# Substitutions in an antibody Fv against an Spx/MgsR family regulator

The target is an Spx/MgsR family transcriptional regulator from Eubacteriales.

Target sequence (residues cited without a prefix): MNIQIFGGGKNFDVKKAERYFKERRIPVQRVDLFEKGLSKGELRAVCRALGSAEALVDTAAKAKETVIWFQHTAEEDREAFLLEHPEILRQPIVRNGAQATVGYQPEVWKNWA

Starting Fv (heavy chain H: and light chain L:, each numbered sequentially): VH: QVQLQESGPGLVKPSETLSLTCTVSGFSSEIPMFHWVRQAPGKGLEWLGVIFTSGYTSYNTPFTSRLTISVDTSKNQFSLKLSSVTAADTAVYYCARLDFSTRMHWGQGTLVTVSS VL: EIVLTQSPDFQSVTPKEKVTITCRASQSVRNFLHWYQQKPDQSPKLLIKHASTLQSGIPSRFSGSGSGTDFTLTINSLEAEDAATYYCQQDLTWSLTFGQGTKLEIK

Computed backbone of the complex, before any changes:
Amino acid sequence: MNIQIFGGGKNFDVKKAERYFKERRIPVQRVDLFEKGLSKGELRAVCRALGSAEALVDTAAKAKETVIWFQHTAEEDREAFLLEHPEILRQPIVRNGAQATVGYQPEVWKNWA
Amino acid sequence: QVQLQESGPGLVKPSETLSLTCTVSGFSSEIPMFHWVRQAPGKGLEWLGVIFTSGYTSYNTPFTSRLTISVDTSKNQFSLKLSSVTAADTAVYYCARLDFSTRMHWGQGTLVTVSS
Amino acid sequence: EIVLTQSPDFQSVTPKEKVTITCRASQSVRNFLHWYQQKPDQSPKLLIKHASTLQSGIPSRFSGSGSGTDFTLTINSLEAEDAATYYCQQDLTWSLTFGQGTKLEIK
Repeated sequence: MNIQIFGGGKNFDVKKAERYFKERRIPVQRVDLFEKGLSKGELRAVCRALGSAEALVDTAAKAKETVIWFQHTAEEDREAFLLEHPEILRQPIVRNGAQATVGYQPEVWKNWA
Repeated sequence: QVQLQESGPGLVKPSETLSLTCTVSGFSSEIPMFHWVRQAPGKGLEWLGVIFTSGYTSYNTPFTSRLTISVDTSKNQFSLKLSSVTAADTAVYYCARLDFSTRMHWGQGTLVTVSS
Repeated sequence: EIVLTQSPDFQSVTPKEKVTITCRASQSVRNFLHWYQQKPDQSPKLLIKHASTLQSGIPSRFSGSGSGTDFTLTINSLEAEDAATYYCQQDLTWSLTFGQGTKLEIK
């Protein structure tokens, strides 16, 4: 297992995800979305695992104009857009190599090898 | 190389509609939104509005009642119409696109004079 | 909504001297602040992107700094060709705004 958790430090579901893996003695790399953030390669891997860049977007984010901007961004530019606008990403993003989830997903994680 | 070229009448009478077209050539199709910006003689740059290739628009507040921006994706063109013009609308009009790597790409601009 | 205020509006400068231009945003634009140079009868030209990143092909005498609300463009050792008007511009949102411009002249 190679677990990365992307999110903000004050997000409750991010904290719950951290606790889930710690209780199971699984090492995690915790990445702050608003400091280091996702690399281009990391974002592409997550988008491939989820099937689209749109799957990563929190449509209820405070930055309403930015969500609308994303929705009108061409498919080929959406990954670049999300790298510049982490404020509209769903949290947590949890990655295990080629596998990924958004939100608190313990039922998925329990089946990971 | 991506190029934007503004075209339209250089002289428009007061109270009439200013109408401009921006033609996009090169590899600009990957950026889905385009801007109109103007600059009155000796003045600064003023953002007018944006259009996405989907047809969605957003206008600068002072222009919401007079401005229409439209797109024709089959011709790689987008257009500006500004109704009820006055001498205050005399300016160089630029079309532009935003690139995430190099930011604004500007057309060469076209002067529109509003005069009787 | 996001207002950019530049200072000074105008500056007459001796060649080889250092020039500093400031831009203040009415609210944080993070690093989505860019600097453009415009010469008479020309379109604006990108100098600095994301507050501090020099655009390819721009002389190294140009530099930028700042984040959030306070930004600075610096020209080390002014050249005659640098006589122009300089604009800051933000694109944190699609509703673009520009500073009012700073005109530099050579003494």

All structures and outcomes here come from comparing computer predictions of the interface, and none is measured.

## Step 1: L:H50→K

Lysine replaces a CDR-L2 histidine that only grazes the target's E84. Relative to the starting design, L:H50→K makes the predicted interaction stronger.

The lysine forms a salt bridge with E84, while elsewhere L:T93 stops packing against E65. A longer, reliably positive side chain probably suits the carboxylate better. This variant becomes the reference, meaning the best design so far, on which the next substitution is made.

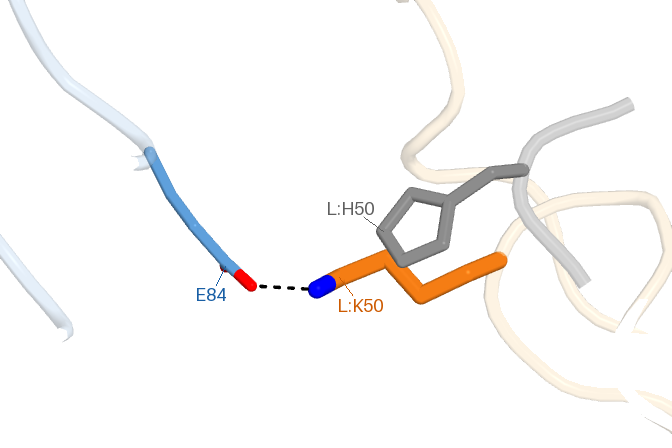
L:H50→K beside E84, with the old side chain in gray, the new one in orange and the target residue in blue. These views use one predicted model apiece and draw its polar contacts as dashes; some don't hold up in repeat predictions, and the text doesn't count them.

## Step 2: L:W94→H

Histidine replaces a CDR-L3 tryptophan that lies against E65, I68 and W69 and hydrogen bonds to E65. The likely effect is that binding gets neither stronger nor weaker, so the reference keeps tryptophan.

Histidine still touches E65 and W69 but gives up I68 and the hydrogen bonds, and L:T93 regains its contact with E65. The smaller ring, perhaps helped by that neighbor, seems to cover enough of the helix.

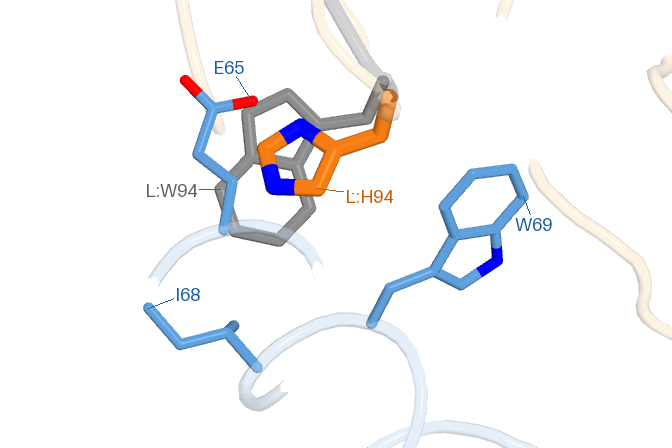
L:W94→H with target residues E65, I68 and W69.

## Step 3: H:F100→L

In CDR-H3, leucine takes the place of a phenylalanine resting on A80, F81 and E84. In the model, this variant seems to bind more strongly than the reference, and it is carried forward.

Leucine keeps A80 and F81 and no longer presses on E84. It may preserve the useful hydrophobic contact while leaving the carboxylate more room for its charged partners.

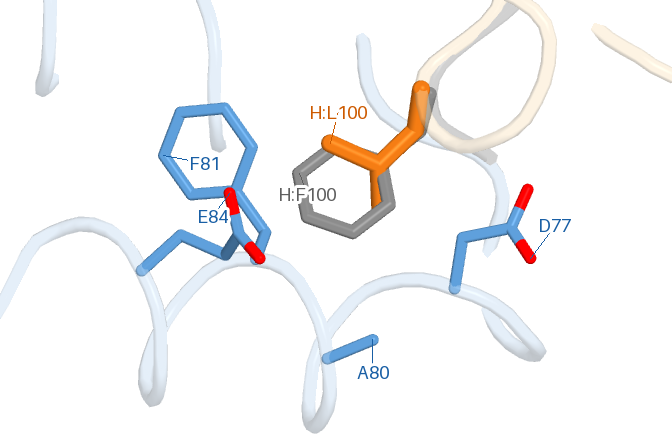
H:F100→L with target residues D77, A80, F81 and E84.

## Step 4: H:I31→F and L:W94→Y

Phenylalanine replaces H:I31 in CDR-H1, which just brushes H72, and tyrosine replaces L:W94, which covers E65, I68 and W69 and hydrogen bonds to E65. The pair is predicted to be strongly affinity-enhancing, and both enter the reference.

H:F31 spreads over H72, T73 and A74, where the target helix runs into a loop. L:Y94 keeps all three packing partners without the hydrogen bond. Elsewhere, L:S95 gains a backbone hydrogen bond to E65, and the starting design's salt bridge from H:R103 to E84 reappears. Wider coverage or a better seated CDR-L3 could be responsible, but neither substitution can be credited alone.

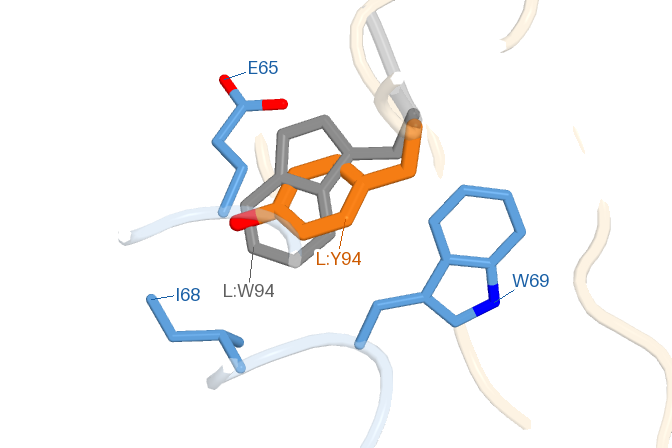
L:W94→Y with target residues E65, I68 and W69.

## Step 5: L:K50→H

The lysine paired with E84 goes back to histidine. When this substitution is introduced into the reference, predicted binding holds steady, and lysine stays.

Histidine again hardly reaches E84, so the contacts alone do not explain the contrast with step 1. Possibly the lysine matters less now that H:R103 engages the same glutamate.

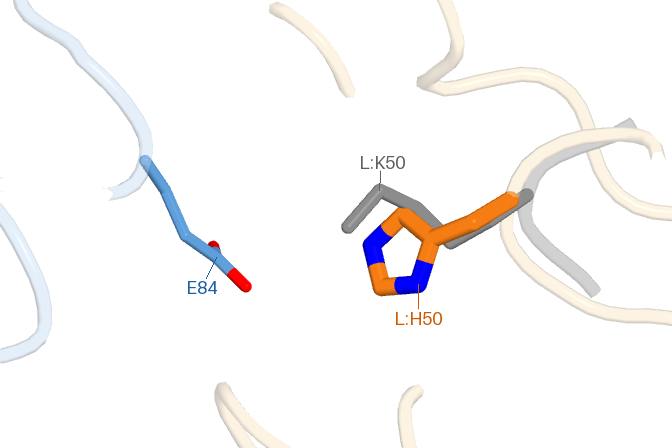
L:K50→H beside target residue E84.

## Step 6: H:F31→K

Lysine replaces the phenylalanine lying across H72, T73 and A74. This yields a binder expected to grip the target about as firmly as the reference, which is unchanged.

The lysine leaves that patch and makes only a marginal contact with D77. Either the ring's packing contributes little, or attraction to the nearby acidic surface makes up for it.

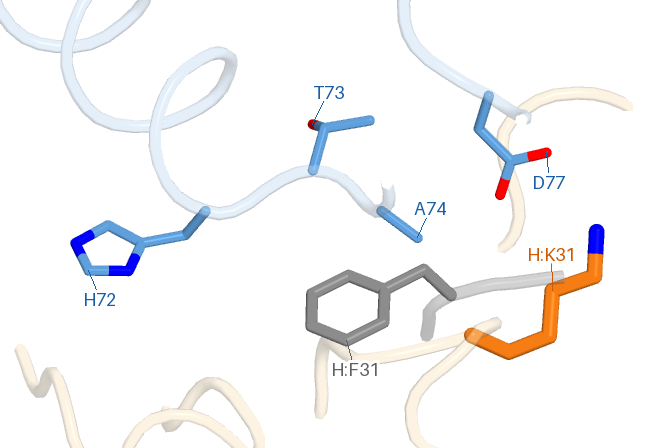
H:F31→K with target residues H72, T73, A74 and D77.

## Step 7: L:D91→K

This substitution reverses the charge of a CDR-L3 aspartate that has only a glancing contact with W69. Relative to the reference, it makes the computed interaction weaker and is dropped.

Lysine touches W69 just as lightly, but the salt bridge between H:R103 and E84 disappears. The aspartate may help position that arginine, which a lysine would tend to repel. Adding positive charge does not automatically help against an acidic surface.

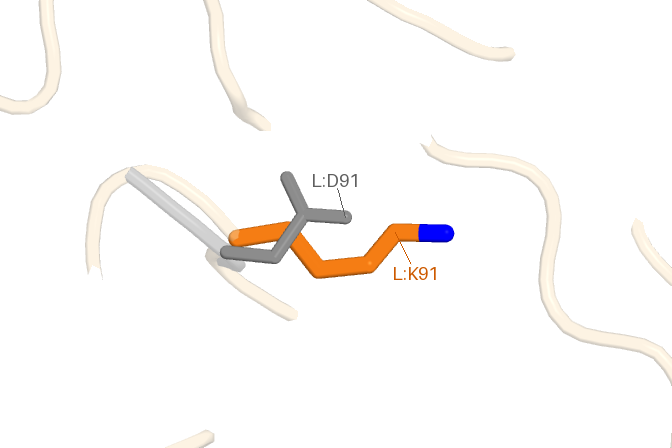
L:D91→K, with no target residue near enough to be drawn.

## Step 8: L:S95→N

Asparagine replaces a CDR-L3 serine that hydrogen bonds to E65 through both its backbone and its side chain. The likely effect is that binding gets weaker, so serine stays.

Asparagine keeps a hydrogen bond to E65, but the backbone bond is lost. The small serine probably lets the loop sit close enough to hold the glutamate both ways.

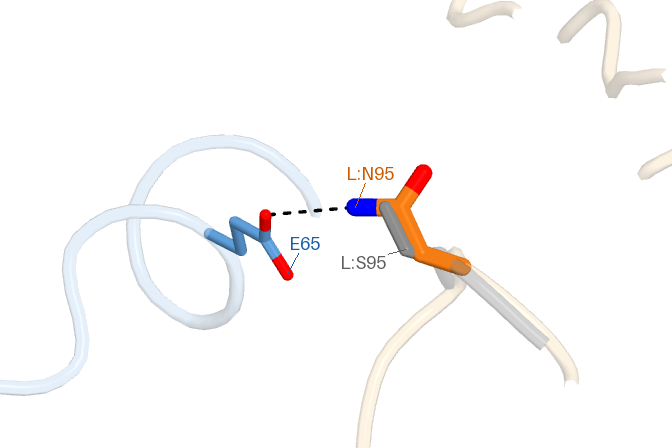
L:S95→N beside target residue E65.

## Step 9: L:Y94→S

Serine takes the place of the tyrosine set against E65, I68 and W69. By prediction, this variant seems to bind far less strongly than the reference, and it is not kept.

Serine retains only the W69 contact. Tryptophan, histidine and tyrosine all reach both E65 and W69, which suggests that this position needs the broad face of a ring. A hydroxyl alone does not appear to stand in for tyrosine.

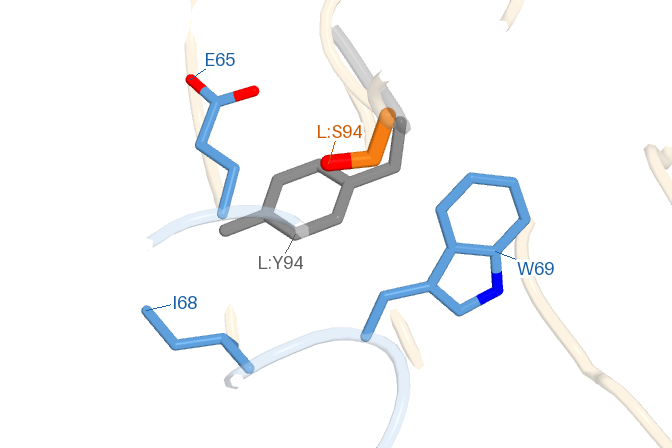
L:Y94→S with target residues E65, I68 and W69.

## Step 10: H:F52→S

Serine replaces a CDR-H2 phenylalanine that leans on W69 and H72. The substitution is predicted to be affinity-neutral, and the reference keeps phenylalanine.

Serine loses W69 but stays against H72 and adds a hydrogen bond to it. H:M33 also reaches H72, while L:S95 loses its backbone bond to E65. The gains around the target histidine plausibly offset the losses.

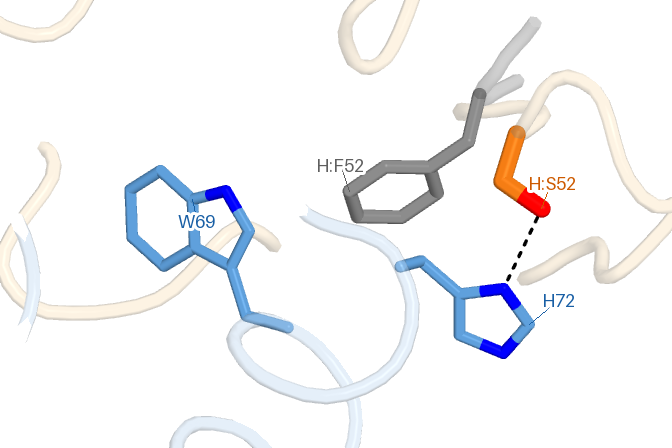
H:F52→S with target residues W69 and H72.

## Step 11: H:F31→L

The phenylalanine covering H72, T73 and A74 now becomes leucine. When it is introduced into the reference, modelled binding holds steady, so phenylalanine remains.

Leucine makes no lasting contact with the target and, unlike lysine, has no charge with which to compensate. The simplest reading is that packing here is dispensable. That hints at a larger role for L:Y94 in step 4, without isolating it.

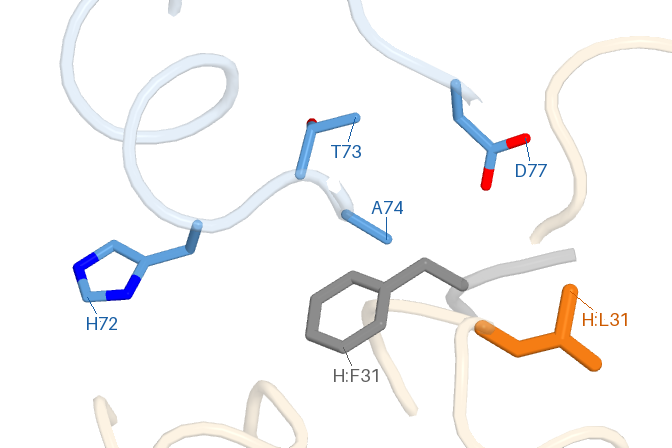
H:F31→L with target residues H72, T73, A74 and D77.

## Step 12: H:M33→L

Leucine replaces a CDR-H1 methionine resting on W69. This yields a binder predicted to grip the target just as firmly as the reference, and methionine is retained.

Leucine sits against the same tryptophan. Either medium-sized hydrophobic side chain appears to serve the indole ring equally well.

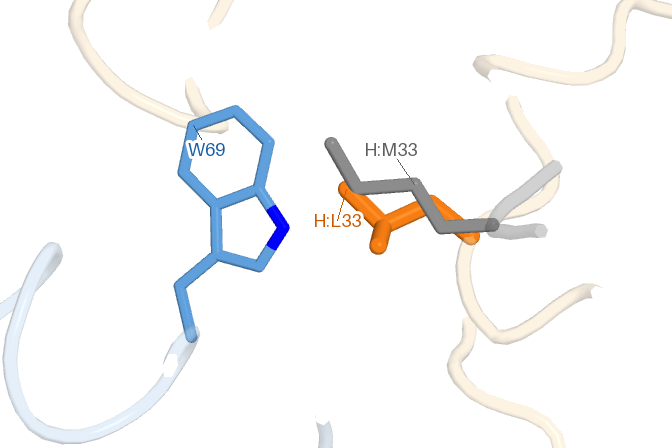
H:M33→L beside target residue W69.

## Step 13: L:L92→E

Glutamate replaces a CDR-L3 leucine that lightly skims T66, W69, H85 and E87. Relative to the reference, the substitution makes the predicted interaction weaker and is set aside.

The new carboxylate lies close to E87, although L:R30 does gain a hydrogen bond to H85. Repulsion between like charges is a likely cause, and losing the leucine's nonpolar surface may add to it.

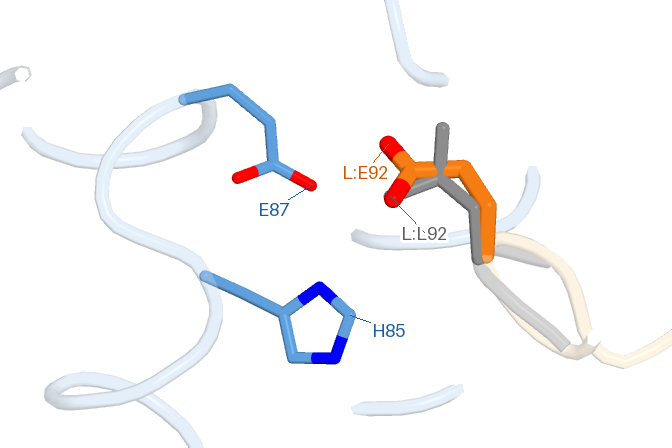
L:L92→E with target residues H85 and E87.

## Step 14: H:Y56→F

This substitution removes the hydroxyl from a CDR-H2 tyrosine that lies along I68 and H72. The expected effect is that binding gets neither stronger nor weaker, and tyrosine stays.

Phenylalanine keeps both contacts, so the hydroxyl probably adds little at this part of the helix.

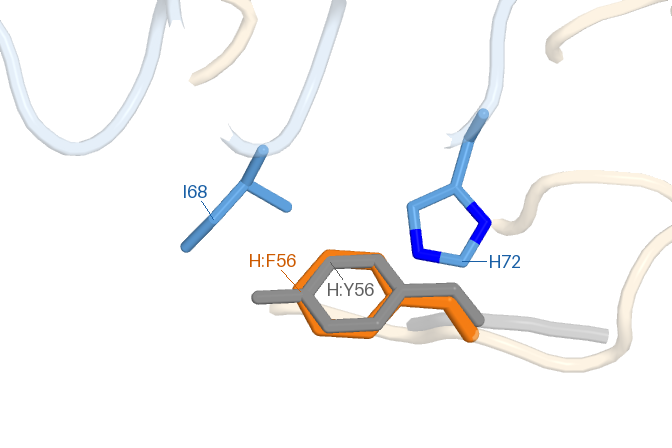
H:Y56→F with target residues I68 and H72.

## Step 15: H:S54→H and L:L92→N

Histidine replaces H:S54, a CDR-H2 serine hydrogen bonded to H72, and asparagine replaces L:L92, which sits loosely by T66, W69, H85 and E87. The modelled variant seems to bind less strongly than the reference, so neither substitution is kept.

H:H54 finds no stable target contact, and L:N92 only brushes T66, W69 and H85. L:R30 gains a hydrogen bond to H85, but H:R103 loses its salt bridge with E84. The lost bonds to H72 and E84 could explain the decline, though it cannot be divided between the two substitutions.

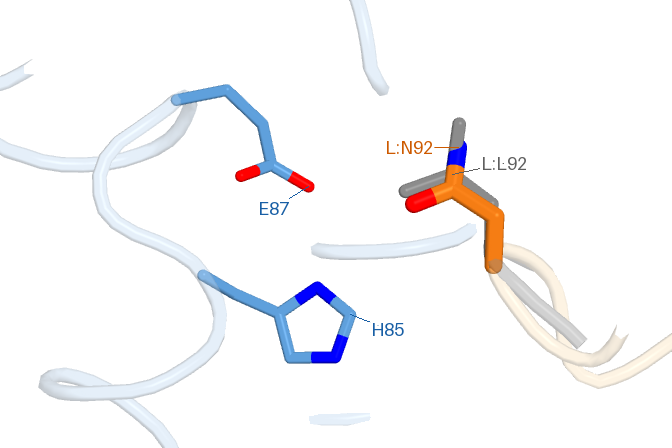
L:L92→N with target residues H85 and E87.

## Step 16: L:R30→H and L:S95→R

Histidine replaces L:R30 in CDR-L1, which forms a salt bridge with E87 and a hydrogen bond to the backbone of E84. Arginine replaces L:S95, the serine hydrogen bonded to E65. The pair is predicted to be affinity-reducing, and the reference stands.

L:H30 scarcely reaches E87. L:R95 trades the serine's hydrogen bonds for packing and a salt bridge with E65. Elsewhere, H:E30 comes close to the like-charged E76, and H:L100 picks up W69. The new contacts apparently fail to repay what is lost, but either substitution could be responsible.

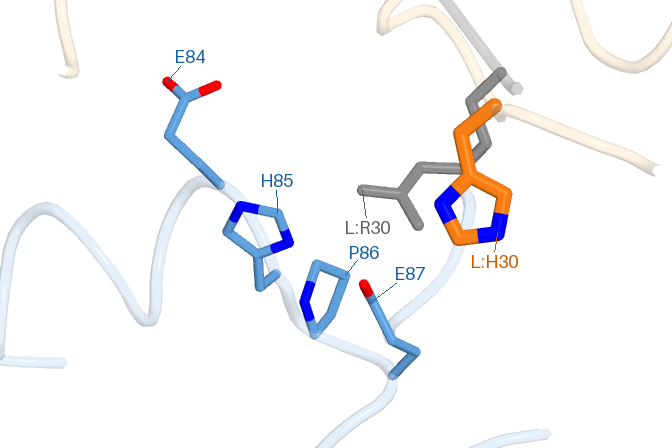
L:R30→H with target residues E84, H85, P86 and E87.

## Step 17: H:L98→V

Valine replaces a CDR-H3 leucine that presses against W69. When it is introduced into the reference, predicted binding declines, so leucine stays.

Valine, one carbon shorter, has no consistent contact with the target, and the salt bridge from H:R103 to E84 is lost too. This position seems to need reach as well as hydrophobicity.

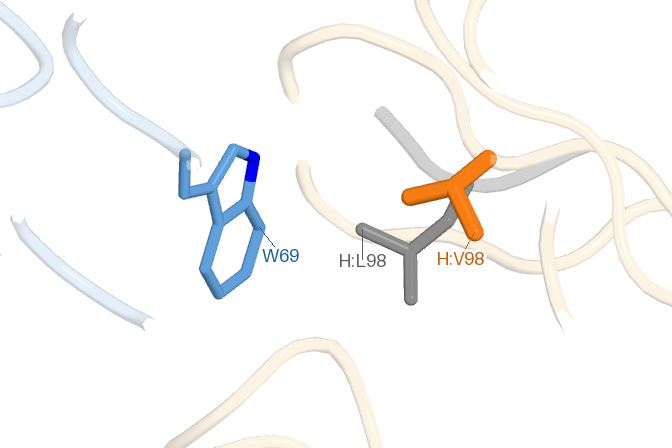
H:L98→V beside target residue W69.

## The final design and what this target wants

The best design is the reference established in step 4, carrying H:I31→F, H:F100→L, L:H50→K and L:W94→Y. It is predicted to bind far more strongly than the start, and its interface is modelled with confidence.

Final sequence: VH: QVQLQESGPGLVKPSETLSLTCTVSGFSSEFPMFHWVRQAPGKGLEWLGVIFTSGYTSYNTPFTSRLTISVDTSKNQFSLKLSSVTAADTAVYYCARLDLSTRMHWGQGTLVTVSS VL: EIVLTQSPDFQSVTPKEKVTITCRASQSVRNFLHWYQQKPDQSPKLLIKKASTLQSGIPSRFSGSGSGTDFTLTINSLEAEDAATYYCQQDLTYSLTFGQGTKLEIK

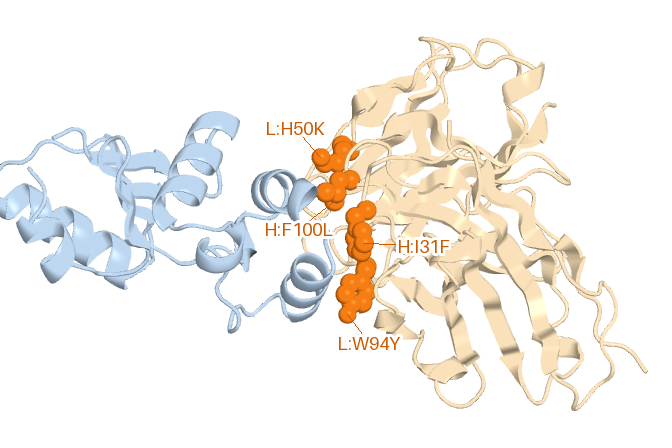
The whole final complex, with the target in pale blue, the binder in pale orange and the side chains that differ from the start as orange spheres.

The predictions favor a binder that covers the helix around I68 and W69 with well-fitted nonpolar surface. The clearest preferences are a ring at L:94, tyrosine in the best design, and a side chain with leucine's reach at H:98. Against F81, leucine at H:100 does better than phenylalanine.

Around that core, they favor specific partners for the target's glutamates: a small serine at L:95 for E65, and positive side chains at H:103 and L:50 for E84, although the lysine at L:50 is dispensable in the final design. Arginine at L:30, facing E87, and serine at H:54, facing H72, are sensible to keep, with the caveat that each is changed only as part of a pair.

There is more freedom at H:31, H:33, H:52 and H:56, where the single substitutions tried leave predicted binding about the same. The predictions argue against cutting L:94 down to serine, shortening H:98, enlarging L:95, putting an acid at L:92 next to E87, and reversing the charge of L:D91.